Binding the transcriptional regulator MraZ with a helical minibinder

The site on MraZ posed a problem of mixed chemistry. Hydrophobic side chains near both ends of the target chain lay among acidic, basic and amide groups and exposed backbone. A binder had to cover the nonpolar surface without leaving polar groups buried and unpaired.

The target sequence, which may be one domain of the protein, was: MLIGEYQHTLDPKGRVNFPARLRESLGSTFIITKGLDNCLYVYSMEEWKVLEDKIRALPMSKSRNLQRFFFAGAAEAEPDKQGRVLIPAHLREYAGLTKDVTVIGASVRAEIWDSERYQSSCEELTSDSIAESMDELGF

The starting design, a minibinder of 72 residues, was: PSPTVRKMVFIAELLFMLARKGDIDGAERLARRFARYVRTAPMTDQDRANGREIARHIFANIRYHARLLAAQ

Computed backbone of the complex, before any changes:
Amino acid sequence: MLIGEYQHTLDPKGRVNFPARLRESLGSTFIITKGLDNCLYVYSMEEWKVLEDKIRALPMSKSRNLQRFFFAGAAEAEPDKQGRVLIPAHLREYAGLTKDVTVIGASVRAEIWDSERYQSSCEELTSDSIAESMDELGF
Amino acid sequence: PSPTVRKMVFIAELLFMLARKGDIDGAERLARRFARYVRTAPMTDQDRANGREIARHIFANIRYHARLLAAQ
């Protein structure tokens, strides 16, 4: 289960300390790729296969574009002994990662965000709108 | 993850965002509703254990952002 919000910083080499609880669920090797909102998606090898299978099940015109988006820039990651993960430069550029990084668990994947972009993505959210969502989901 | 756990993680993400933008009181009220759901709703023992862990993350996140606001 991938859950939580974690605040970290990018070091000068492009490494970020990756939360132990997320690493436990992701395994010793996992995939980092581009996300849809100028963030990064992180998948265990098992969930990466599921994503690949879902994309291949789409009509060829849609599948080709998604393959280019998700697969071409994807990178395998292995945390070092200190739990740090190198984020390749092209992925850092895509996500705008400079210093402050927010890592979240999103059930079947994790996401890596520039912290300012993540804050901006939350601006429309209110306690009333969340209460409505909770009502609809039976909370 | 089960459908129940996915639902709980989705709500947790929203509460993380709410606390981050500074609505600590709203996040606390809704976190207490979340915790009640975990305690009382029908679910498997594994889902309830996962829900308790999610709730711990929610409250820890709220405390973190409350401290950041107090330091301004």

All structures here were modelled, and every verdict on binding is a prediction drawn from a computed interface score, not a measurement. The binder's first helix ran along the site, with the second helix against the target's C-terminal end and the third near its N-terminus. Each mutant was made from, and compared with, the best design so far, called the reference.

Mutant 1. A12L enlarged an alanine in the binder's first helix that only grazed target I3. The mutant was expected to be a weaker binder and was dropped. Leucine made no more of I3 than alanine had, while binder K7 and R20 lost hydrogen bonds to the backbone of target L137 and to Q7, and binder L15 left target I130. The extra bulk probably disturbed the helix's seating.

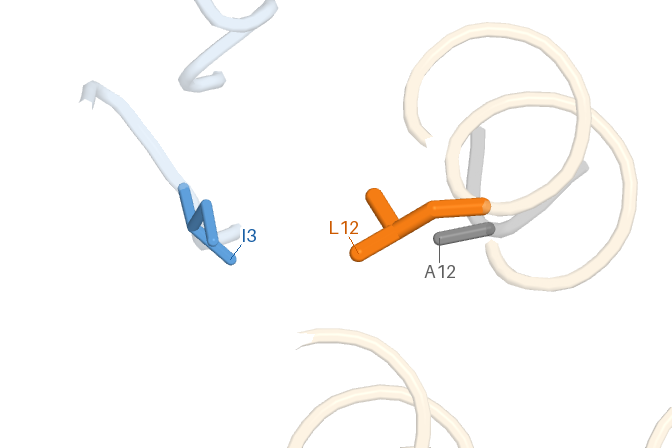
A12L is shown beside target I3, with the old side chain gray, the new one orange and the target's residues blue. In every panel, a dashed line is a polar contact in that particular model; the discussion ignores those that don't recur across predictions.

Mutant 2. K21Y replaced a first-helix lysine that hydrogen-bonded to the backbone of target E123 and L125. Predicted affinity decreased, and the starting design remained the reference. The tyrosine could not be placed reliably, so any explanation is tentative. A flexible chain ending in an amine suits exposed backbone carbonyls, and a rigid ring may have been unable to reach them.

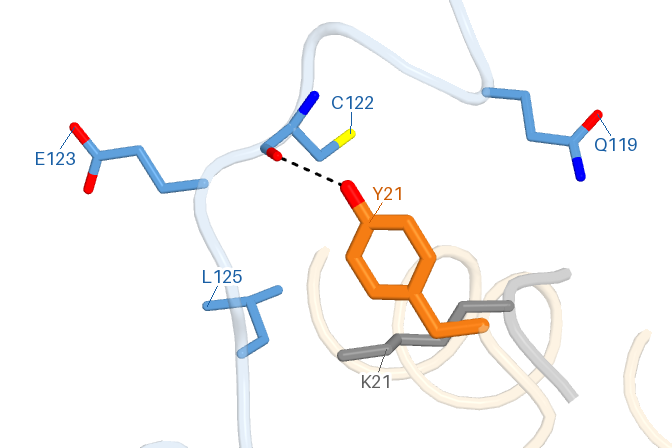
K21Y is shown with target Q119, C122, E123 and L125.

Mutant 3. F10Y added a hydroxyl to a first-helix ring that lay against target L137. This mutant was far superior by the score and became the reference. Tyrosine kept the L137 contact, and binder P1 and R6 gained contacts with target S107 and V108, respectively. No hydrogen bond appeared for the hydroxyl, so the contacts did not fully explain so large a gain. The start of the binder may have settled more closely against that target loop.

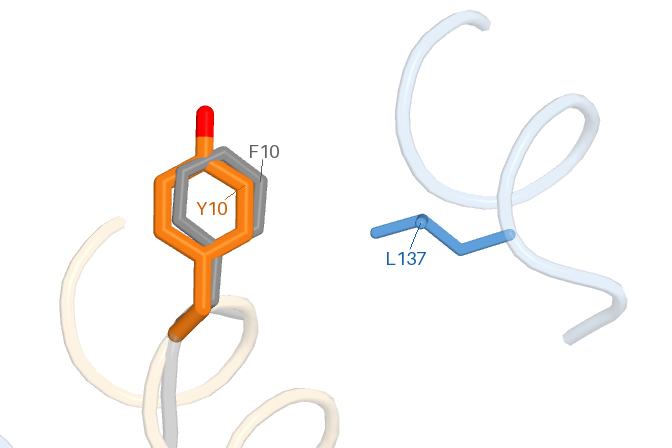
F10Y is shown next to target L137.

Mutant 4. R6Q in the first helix was combined with N50D in the third. Binder R6 had touched target V108 while lying near the like charge of target K54, and binder N50 had rested on target M1. The pair was expected to help, and both mutations joined F10Y in the reference. Q6 touched S107 as well as V108, D50 stayed on M1, and binder P1 also reached M1. Relief of the repulsion from K54 was a plausible reason, but neither mutation was tested alone.

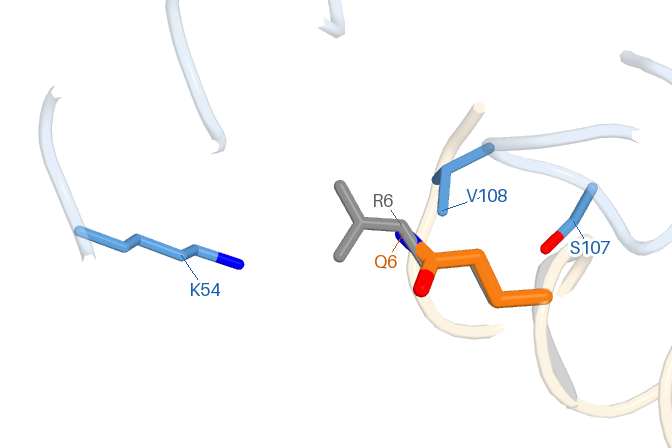
R6Q is shown with target K54, S107 and V108.

Mutant 5. M17A and H65T shortened two binder side chains. M17, in the first helix, had covered target C122 and L125, and H65, in the third, had hydrogen-bonded to target E5. Predicted affinity decreased sharply, and neither mutation was kept. Alanine scarcely reached L125, and threonine had no lasting contact with the target. Binder P1 and V5 also left target M1, and Q6 left S107. The lost nonpolar cover, the lost hydrogen bond or both could have been responsible.

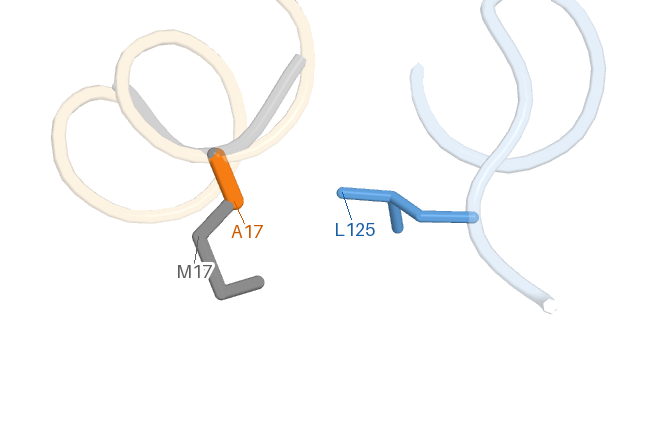
M17A is shown near target L125, with the old binder laid onto the new pose.

Mutant 6. A35R put a long, charged side chain at a second-helix position that had no persistent contact with the target. The result was inferior by the score and was set aside. Arginine found no partner on the target either, and the contacts offered no explanation for the decline.

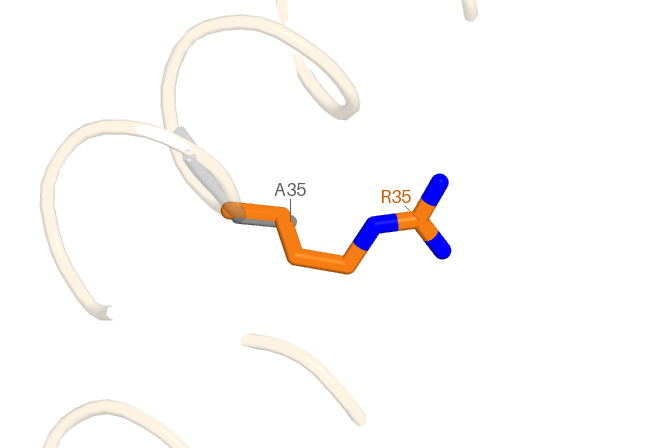
A35R is shown with no target residue close enough to be drawn.

Mutant 7. M17Q exchanged the binder methionine on target C122 and L125 for a polar side chain of similar length. It was expected to hurt, so methionine stayed. Glutamine still reached both residues, although binder Q6 lost target V108. Reach alone was apparently not enough: an amide is costly to strip of water, and it gained no hydrogen bond on this nonpolar patch.

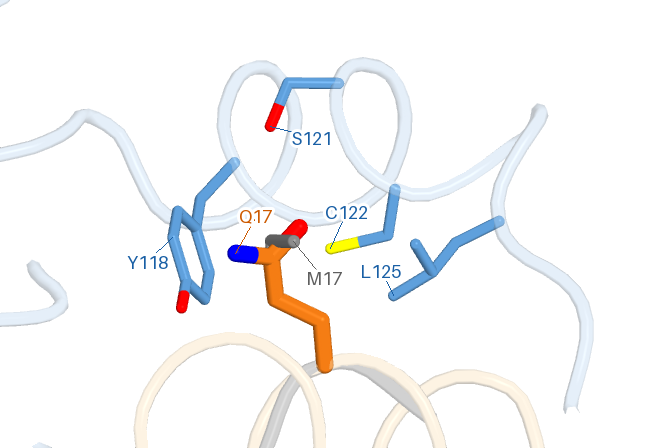
M17Q is shown with target Y118, S121, C122 and L125.

Mutant 8. I11H altered a first-helix isoleucine that sat against target M134, L137 and F139. A weaker binder was predicted, and the reference stood. Histidine retained those neighbours and added a hydrogen bond to target S133, but binder M8 lost target F139, Y10 lost L137 and P1 lost M1. The new bond probably did not repay the cost of fitting a flat, polar ring into a hydrophobic cluster.

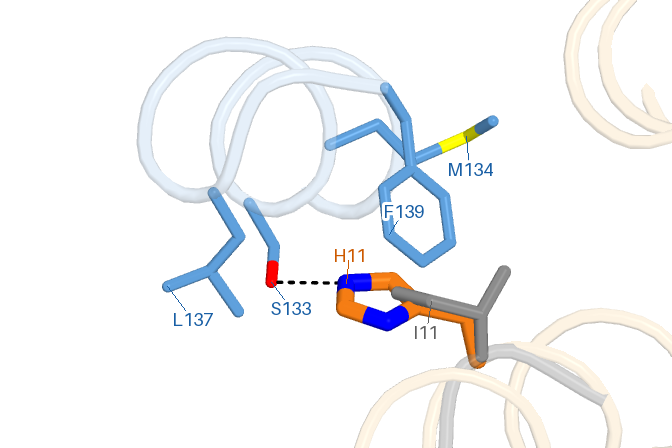
I11H is shown among target S133, M134, L137 and F139.

Mutant 9. Y37F removed a hydroxyl from a second-helix ring lying on target G138 and F139, while I54M replaced a third-helix isoleucine on target M1 and I3. Together they were far inferior by the score and were discarded. Both new side chains kept the old partners, and binder I11 gained target S133. However, binder P1 lost target M1 and S107, and V5 lost M1. Packing around the target's N-terminus seemed to have loosened, though the effect could not be assigned to either mutation.

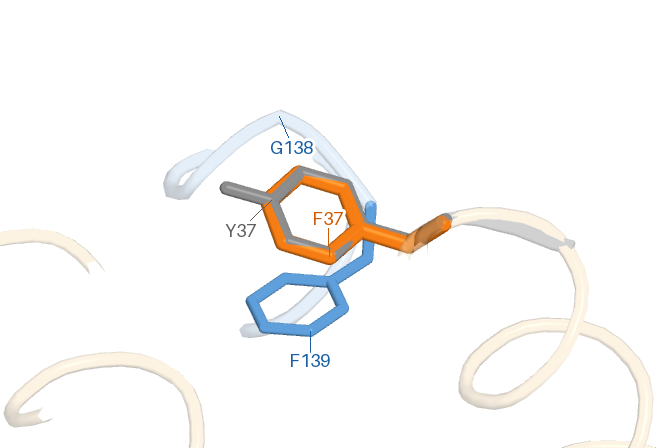
Y37F is shown with target G138 and F139, with the old binder laid onto the new pose.

Mutant 10. M17D and R20I changed neighbouring turns of the first helix. Binder M17 had lain on target C122 and L125. Binder R20 had formed a salt bridge with target E5, hydrogen-bonded to T102 and Q119, and leaned on Y118 and Q119. The mutant was expected to be a much weaker binder and was not carried forward. Aspartate hardly met L125, and isoleucine merely touched E5. Binder K21 gained a hydrogen bond to the backbone of target C122, but P1 and V5 lost their hold on target M1. Each mutation plausibly mismatched its surroundings, one bringing charge to a nonpolar patch and the other removing it from a polar network.

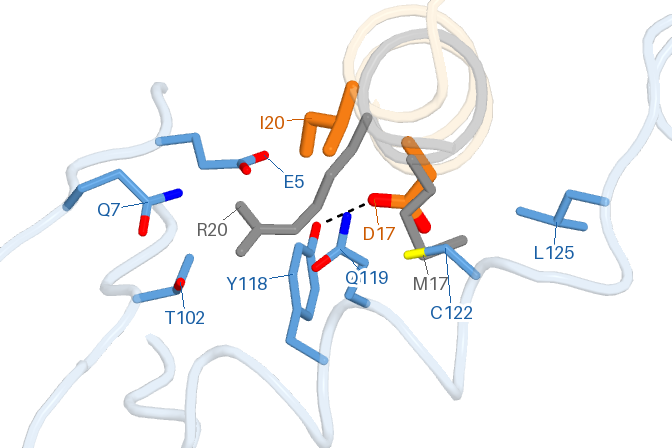
R20I and M17D are shown with target E5, Q7, T102, Y118, Q119, C122 and L125.

Mutant 11. K21I and R33Y removed two positive charges from the binder. K21 had bonded to the backbone of target E123 and L125. R33, in the second helix, had lain on target M134, with a salt bridge to D135 and a hydrogen bond to the backbone of F139. The pair was expected to hurt greatly, and the reference was unchanged. Isoleucine only brushed target Q119, C122 and L125. Tyrosine kept the backbone bond and touched M134 and F139, but the salt bridge was gone, and binder Y37 lost target G138. The missing polar interactions were the likely cost, in shares that remained unknown.

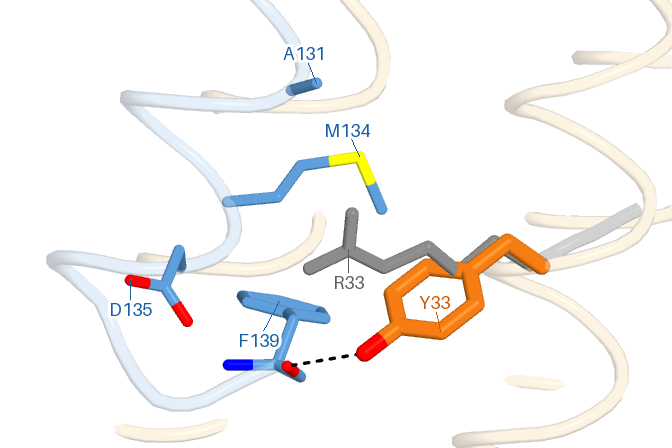
R33Y is shown with target A131, M134, D135 and F139.

Mutant 12. R20V changed only the binder arginine that linked target E5, T102 and Q119 and lay along Y118. Predicted affinity decreased steeply, so arginine was retained. Valine still touched Y118 and Q119 but made neither the salt bridge nor the hydrogen bonds. Binder P1 also lost target M1, and L15 lost I130. Together with the R20I pair, this suggested that nonpolar contact could not substitute for arginine's charged, hydrogen-bonding tip.

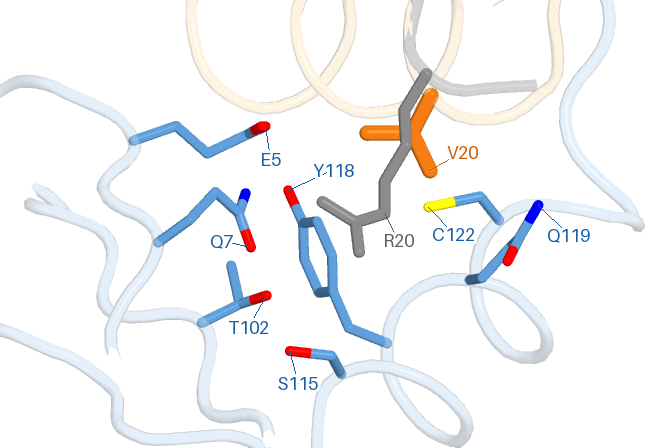
R20V is shown with target E5, Q7, T102, S115, Y118, Q119 and C122.

Mutant 13. I54K introduced a charge where the binder's third helix met target M1 and I3. The score ranked it far below the reference, which was kept. Lysine made no stable target contact, and the binder shifted position. Binder E13 gained a salt bridge to target R109, I11 reached S133 and F16 reached S107, while P1 lost M1, S107 and V108. The hydrophobic patch probably could not accommodate the charge. The earlier pair containing I54M had also fared badly, leaving open whether isoleucine's branched shape mattered too.

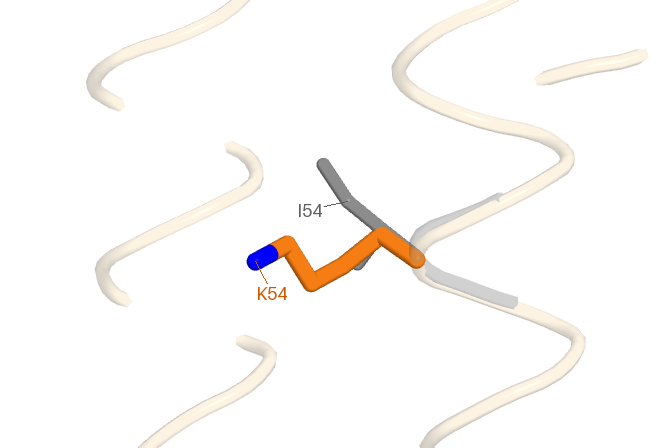
I54K is shown with the old binder laid onto the new pose and no target residue close enough to be drawn.

Mutant 14. L14W enlarged a first-helix leucine that rested on target L125 and I130. A much weaker binder was expected, and the mutation was rejected. Tryptophan kept I130 but gave up L125 for S133 and L137. Binder Q6 lost target S107 and V108, and K7 lost its bond to the backbone of L137. The indole was likely too large for leucine's place and displaced nearby parts of the helix.

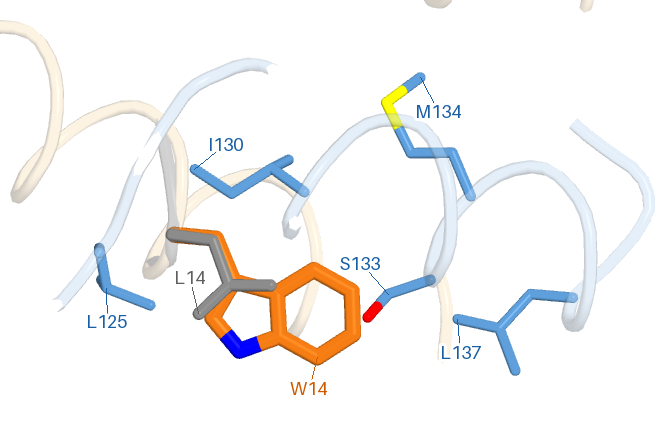
L14W is shown with target L125, I130, S133, M134 and L137.

Mutant 15. F16N substituted a small amide for the first-helix ring that lay across target I3, G4 and E5. The mutation was expected to hurt severely and was not kept. Asparagine made only glancing contact with E5. Binder I11 gained target S133, but P1 lost M1 and S107, and V5 lost M1. Glycine leaves backbone exposed for a flat ring to cover, and asparagine probably lacked the surface to do so.

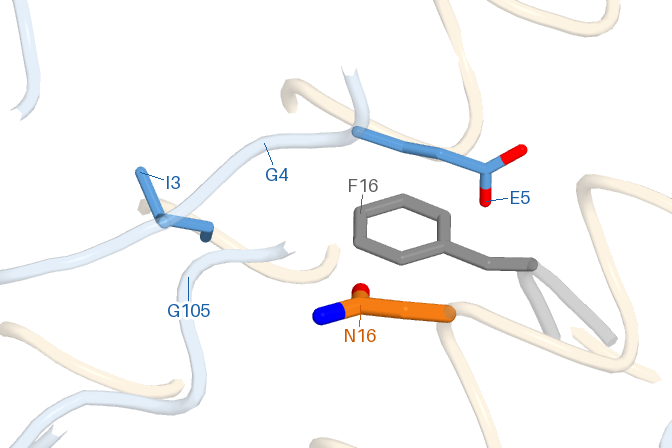
F16N is shown with target I3, G4, E5 and G105.

Mutant 16. F16L placed an aliphatic side chain at the same binder position, in place of the ring on target I3, G4 and E5. Predicted affinity decreased by a large margin, and phenylalanine stayed. Leucine held no consistent target contact, and binder P1, V5 and I11 changed partners as they had with asparagine. Since polar and nonpolar replacements both fell short, the ring's reach and flat shape seemed to matter beyond its hydrophobicity.

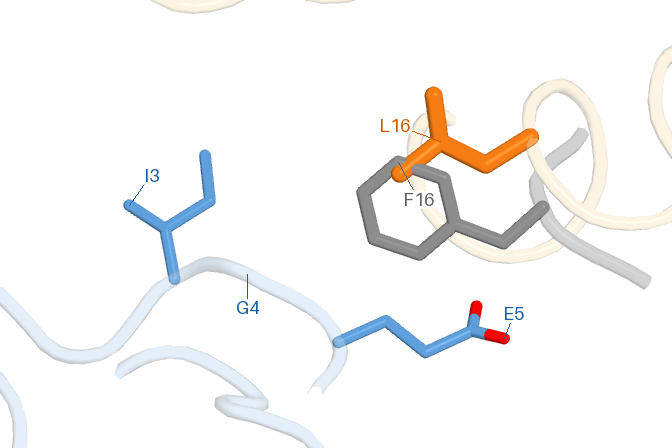
F16L is shown with target I3, G4 and E5.

The best design overall was mutant 4, carrying R6Q, F10Y and N50D. It was predicted to bind far more strongly than the starting design, and its interface was modelled with confidence.

Its sequence was: PSPTVQKMVYIAELLFMLARKGDIDGAERLARRFARYVRTAPMTDQDRADGREIARHIFANIRYHARLLAAQ

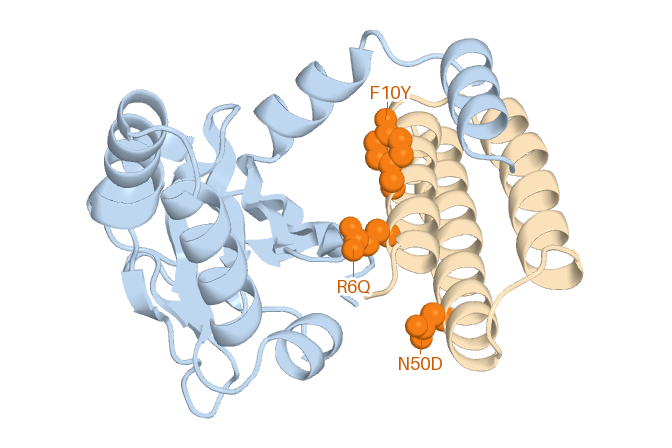
The final complex is shown with the target pale blue, the binder pale orange and the side chains that differ from the start as orange spheres.

The predictions favored a binder whose first helix carried most of the interface with closely fitted nonpolar side chains: F16 across target I3, G4 and E5, I11 against M134, L137 and F139, L14 on L125 and I130, and M17 on C122 and L125. Tyrosine was preferred to phenylalanine at binder position 10, beside target L137. The third helix contributed I54 on target M1 and I3, and mutants in which the binder's first residues came away from M1 were consistently predicted to be weaker.

Among polar positions, the predictions favored binder R20 for target E5, T102 and Q119, and, less certainly, K21 for the backbone of E123 and L125. Support for binder R33 by target D135, H65 by E5, Y37 by F139, and neutral Q6 near K54 together with D50 came only from paired mutations. They argued against polar or charged groups at binder positions 11, 17 and 54, extra bulk at 12 and 14, smaller side chains at 16, and trading the charged contacts at 20 for nonpolar packing.